# Tuning a two-helix minibinder against a DUF192 protein

The starting design was a 66-residue minibinder that laid two helices against a DUF192 domain-containing protein from unclassified Candidatus Micrarchaeota.

Target sequence: MVQVRKKANKRVLWPYCATASTHFRKMKGIMFKKAFEPLLFDFDEEGTRRNAIHSFFCPQFDAVFLDSSKKIVDVIPQIKPWNPFIVPAKPARYLIETPAGDAKRVRVKIGMQLEWK

Starting binder sequence: MSNLSKDEREMLEDMEEIFEEIAEFLKEYKKYYKEKGTPEEYENFLEAEKRFEKMWEGFKKFVKSQ

Structure prediction before any mutation:
Amino acid sequence: MVQVRKKANKRVLWPYCATASTHFRKMKGIMFKKAFEPLLFDFDEEGTRRNAIHSFFCPQFDAVFLDSSKKIVDVIPQIKPWNPFIVPAKPARYLIETPAGDAKRVRVKIGMQLEWK
Amino acid sequence: MSNLSKDEREMLEDMEEIFEEIAEFLKEYKKYYKEKGTPEEYENFLEAEKRFEKMWEGFKKFVKSQ
Repeated sequence: MVQVRKKANKRVLWPYCATASTHFRKMKGIMFKKAFEPLLFDFDEEGTRRNAIHSFFCPQFDAVFLDSSKKIVDVIPQIKPWNPFIVPAKPARYLIETPAGDAKRVRVKIGMQLEWK
Repeated sequence: MSNLSKDEREMLEDMEEIFEEIAEFLKEYKKYYKEKGTPEEYENFLEAEKRFEKMWEGFKKFVKSQ
């Protein structure tokens, strides 16, 4: 578990965020879960298509993609289940998957610099 | 007539890998729901599995037509 904050003013966005290792393209993330804690992934390398995700068997969720400097580069809210191929608009190294609506609730924006520990 | 770009071919290959990897994980989830799930949970899993298989077959047909 890590705490995710806005770097500029230390505002806590998610006090408890689970961490997961990447295998292939996010295999066991939130599949088959009705409810879940926000989940942080670290991809092997920064990229767009190579870091695509899917929503098979997933609850509806928000995807927050970040580059290697932990800056938000894409926010895709309200991802519906059964989407086989979801690609970040810009190269991303990290992904935070949250319950649908959470990205808006915590007011993430493209360009926002995050940190976690 | 199919004349896929390099990017389009790579995208379809990436999508195929996603389908294949999910299919492998479904073996684990099927066993879990059969052994640990309620009858309703297992039936819900079987219905979702059928939906996934239909989508994968549709994807395969699309790729073959390119």

All structures here were computed, so every effect on binding is a prediction rather than a measurement.

The binder's first helix supplied most of the interface. Near its beginning, Glu10 and Asp14 formed salt bridges with target Arg49. Its middle covered target His54, Phe56, Phe57, Pro84 and Phe85, and its later turns reached target Met27, Lys28 and Phe32. The second helix rested mainly around target Trp82. Each variant was compared with its parent, the best design up to that point.

## The hydrophobic face and its border

The double swap L26D/R51N gave a predicted loss of binding. In the parent, Leu26 on the first helix lay against target Phe32 and Phe57, while Arg51 on the second leaned on target Trp82. The variant had no reliable bound model. Burying a carboxylate among aromatic rings is usually costly, but the loss could not be assigned to either swap alone.

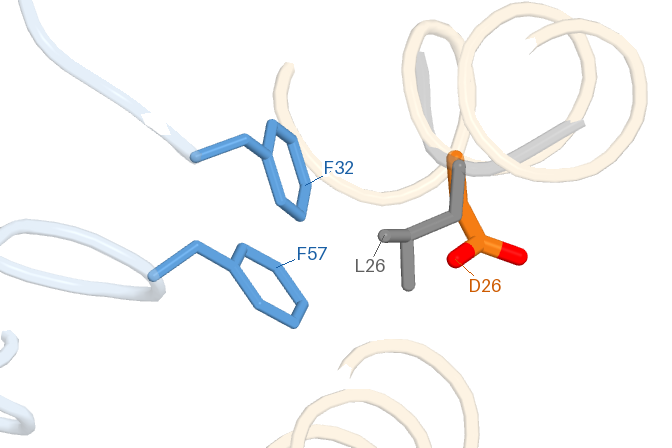
L26D beside target Phe32 and Phe57, with the old side chain in gray, the new one in orange and target residues in blue. Each close-up shows one of several predicted models, with close polar atoms joined by dashes; the text goes by what most predictions agree on, which may be fewer bonds.

I18H, in the middle of the first helix, was predicted to impair binding. Ile18 had nestled against target His54 and Phe85, whereas the histidine variant could not be placed with certainty. A flat, polar ring was probably a poor substitute for a branched hydrocarbon here.

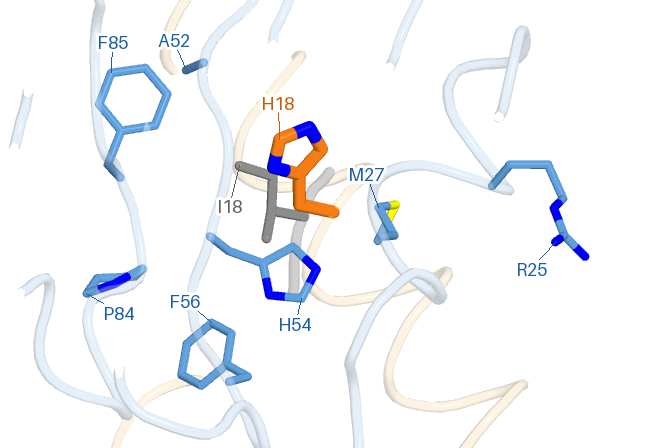
I18H with nearby target residues, including His54, Phe56 and Phe85.

With E28K, farther along that helix, predicted binding was reduced. The binder's Glu28 had only grazed the target's Lys28, and no dependable pose emerged after the swap. Charges act over a distance, so the reversal may have turned a mild attraction into repulsion.

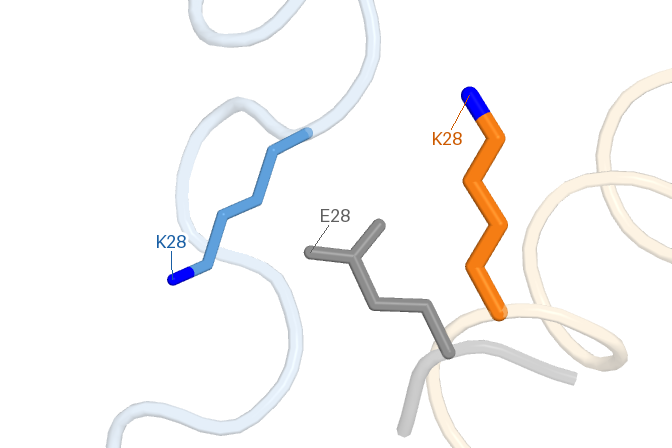
The binder swap E28K near the target's Lys28.

The calculation disfavored F19L. Phe19, on the first helix, had rested against target Phe56 and Pro84, and the leucine's contacts remained uncertain. Because leucine is also nonpolar, the result suggested that the ring's size or flat shape mattered.

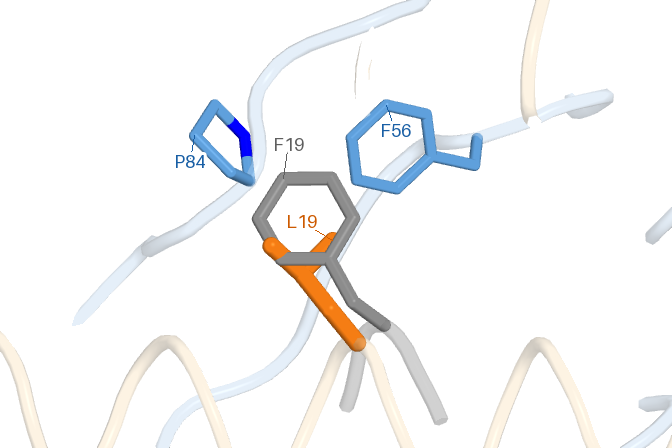
F19L next to target Phe56 and Pro84.

I22V brought a predicted gain and was carried forward. Valine, one carbon smaller, kept this central first-helix position in contact with target His54, Phe56 and Phe57. Elsewhere, binder Tyr29 picked up target Met31, while binder Glu21 lost touch with target Met27. The smaller side chain may have let the helix settle differently, although its own contacts did not explain the gain.

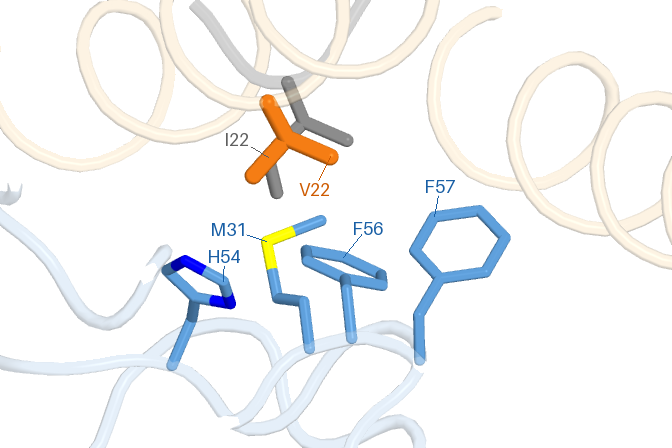
I22V among target Met31, His54, Phe56 and Phe57.

## Around the target's Trp82 and Phe56

On the I22V parent, Y33W/R51L caused a large predicted loss. Tyr33, late in the first helix, had touched target Phe32, and binder Arg51 had lain against target Trp82. The variant yielded no trustworthy pose. Tryptophan might have crowded its site, or leucine might have been a poor replacement for arginine, but the pair did not separate these possibilities.

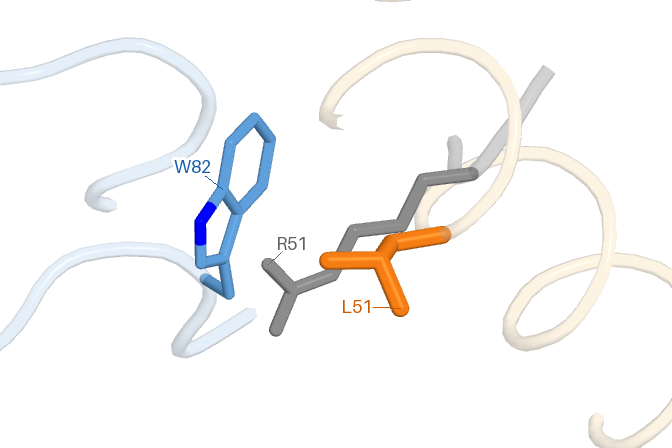
R51L, one of the paired swaps, beside target Trp82.

Predicted binding fell sharply with F19N. No convincing arrangement replaced the contacts of binder Phe19 with target Phe56 and Pro84. Asparagine is both smaller and polar, and together with the earlier leucine result, this pointed to a site that preferred a broad, nonpolar ring.

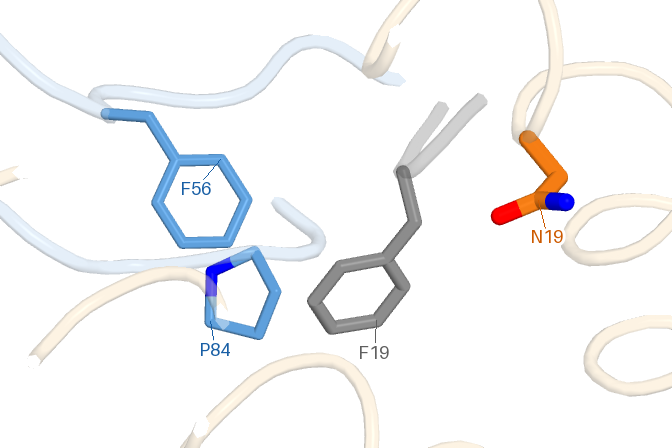
F19N laid onto the parent's pose, with target Phe56 and Pro84.

R51E was strongly disfavored by the calculation. This time the binder's arginine beside target Trp82 was changed alone, and the resulting complex was poorly defined. Arginine can lay its long chain and positive head against an electron-rich indole ring. The shorter, negative glutamate probably could not, and losing that interaction may also have contributed in the earlier paired swaps.

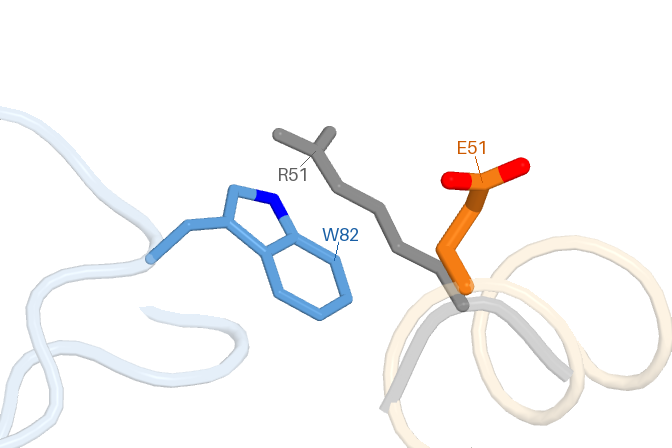
R51E alongside target Trp82.

The modelled interface deteriorated with M55D, a turn farther along the second helix. Met55 had fitted against target Phe56 and Trp82, while the aspartate variant found no well-supported placement. Flexible methionine can mold itself to aromatic rings, whereas a short, charged side chain would likely prefer water.

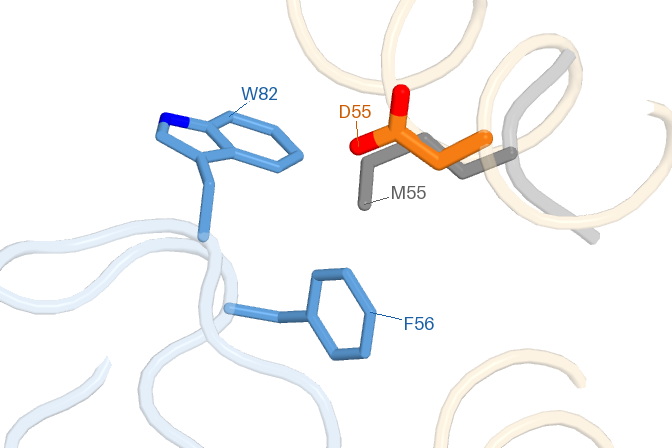
M55D near target Phe56 and Trp82.

## Along the first helix

D14L improved predicted binding and joined I22V in the parent. Asp14 had contacted target Arg49 and Phe85, forming a salt bridge with the arginine. Leucine gave up the bridge, kept both neighbors and also reached target Arg50. Nonpolar contact with the ring and the arginines' hydrocarbon stems apparently outweighed the ion pair, a reminder that charged residues offer packing surfaces too.

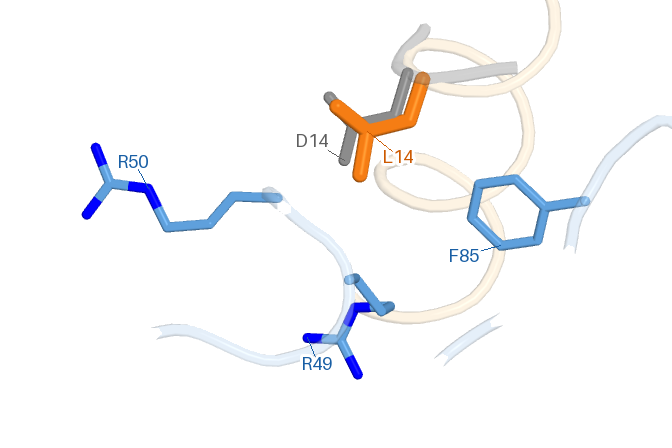
D14L with target Arg49, Arg50 and Phe85.

V22W was predicted to impair binding severely. The binder's Val22 had sat snugly against target His54, Phe56 and Phe57, but with tryptophan the binder had no clear seat. Limited room would account for all the residues tried here, with valine favored over isoleucine and the bulky indole far behind valine.

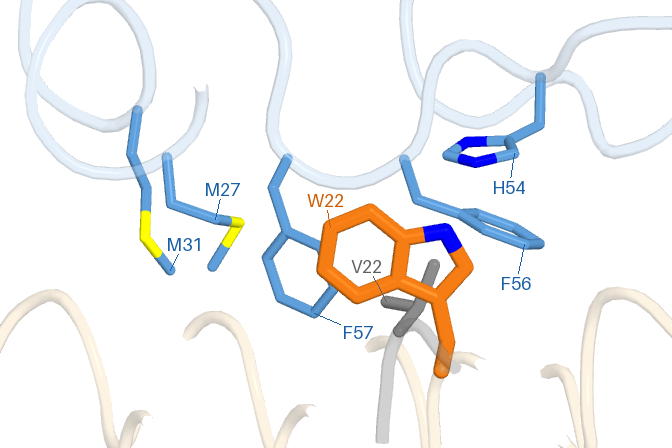
V22W amid target Met27, Met31, His54, Phe56 and Phe57.

The calculation favored M11R/F25L, and this variant became the parent. Binder Met11 had by then touched only target Phe85, whereas Arg11 lay against target Arg49 as well, despite their like charges. Binder Phe25 had contacted target Lys28 and Met31, and Leu25 retained these while adding target Phe24 and Met27. Binder Glu21 also regained target Met27. Leucine may have fitted the target's helix better than a rigid ring did, but neither swap was tested alone, so the credit belonged to the pair.

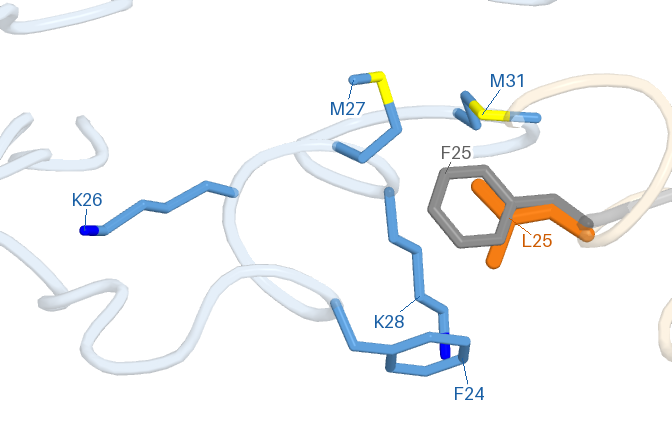
F25L, one of the paired swaps, with target Phe24, Lys26, Met27, Lys28 and Met31.

## The rim and the surrounding surface

K54R left predicted binding essentially unchanged, and the parent was retained. Neither lysine nor arginine made lasting contact with the target from this second-helix position, and the positive charge was conserved.

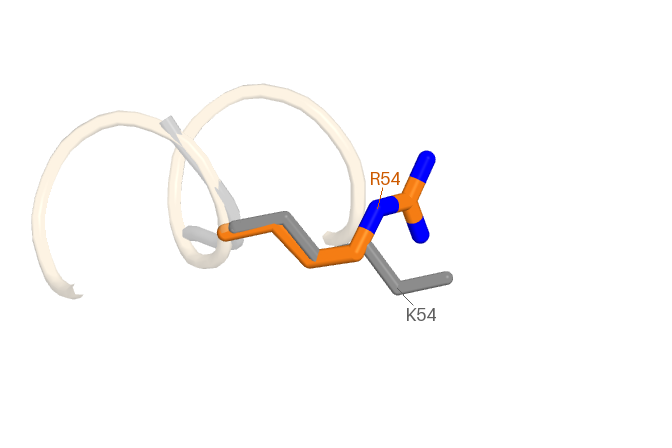
K54R on the second helix, with no target residue close enough to draw.

Y33F produced neither a clear predicted gain nor a loss, so it was not adopted. Both rings met target Phe32 from the far end of the first helix, suggesting that the tyrosine hydroxyl contributed little.

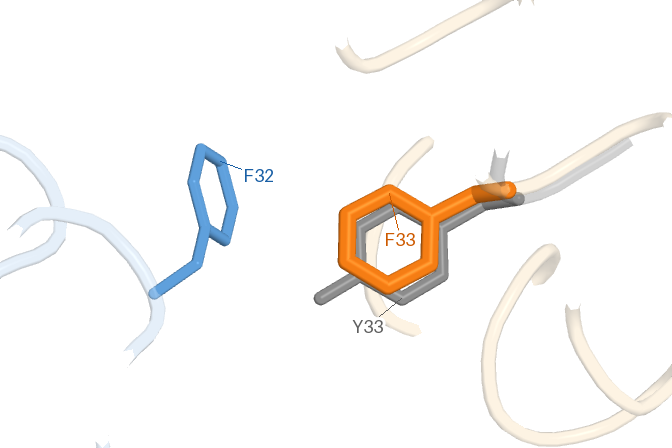
Y33F beside target Phe32.

With E17Q, the modelled interface fared about the same, and the parent kept its glutamate. This first-helix position had no persistent target partner before or after the swap, which probably explained why removing its charge mattered so little.

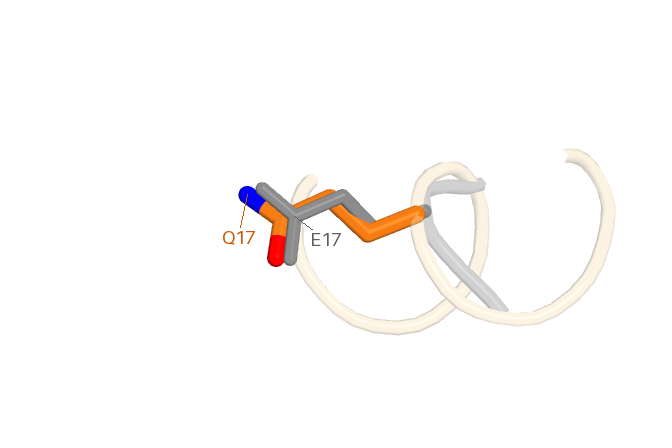
E17Q on the first helix, with no target residue within drawing range.

K64A was roughly neutral in the calculation and was not carried forward. Near the end of the second helix, neither the long lysine nor the small alanine steadily engaged the target.

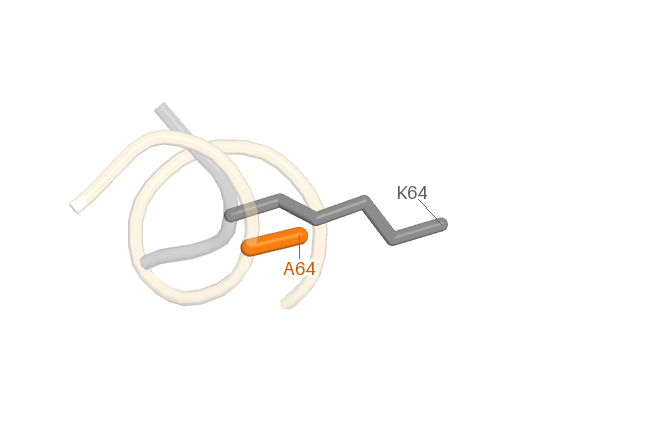
K64A on the second helix, with no target residue near enough to show.

## The interface as a whole

The best design combined M11R/D14L/I22V/F25L, and its predicted binding was greatly improved over the start.

Final binder sequence: MSNLSKDERERLELMEEIFEEVAELLKEYKKYYKEKGTPEEYENFLEAEKRFEKMWEGFKKFVKSQ

Its modelled interface was well defined. Binder Asp7 and Glu10 formed salt bridges with target Arg49, so that arginine still had acidic partners without Asp14. Binder Glu21 made a hydrogen bond to target His23, and binder Tyr29 spread across target Lys28, Met31 and Phe32.

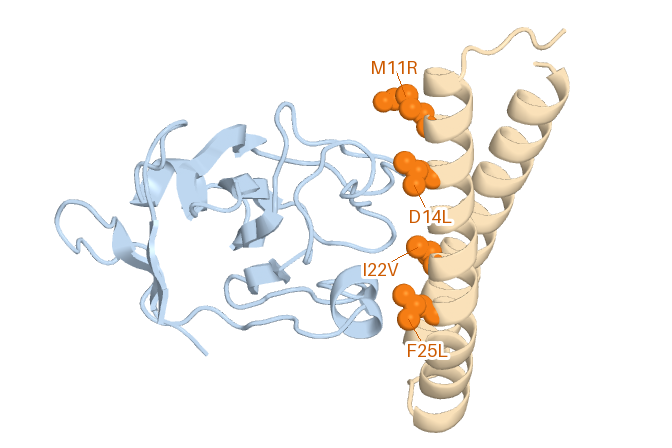
The final complex, with the target in pale blue, the binder in pale orange and side chains that differ from the start as orange spheres.

For this target, the predictions favored a largely nonpolar binder face with carefully sized side chains. On the first helix, that meant leucine at 14 and isoleucine at 18 around target Phe85, an aromatic ring at 19 against target Phe56 and Pro84, and a compact valine at 22. Binder Arg11 and Leu25 were favored as a pair. Binder Leu26, Tyr29 and either tyrosine or phenylalanine at 33 covered target Phe32.

On the second helix, the predictions favored keeping the long, positive Arg51 and the flexible, nonpolar Met55 against target Trp82. Binder Met15, Phe45, Ala48 and Phe52 also lined the interface, although they were never varied.

The changes to avoid, by these calculations, were polar or acidic residues at binder positions 18, 19 and 55 (and possibly 26), loss of the ring at 19, extra bulk at 22, and charge reversal at 28 or 51.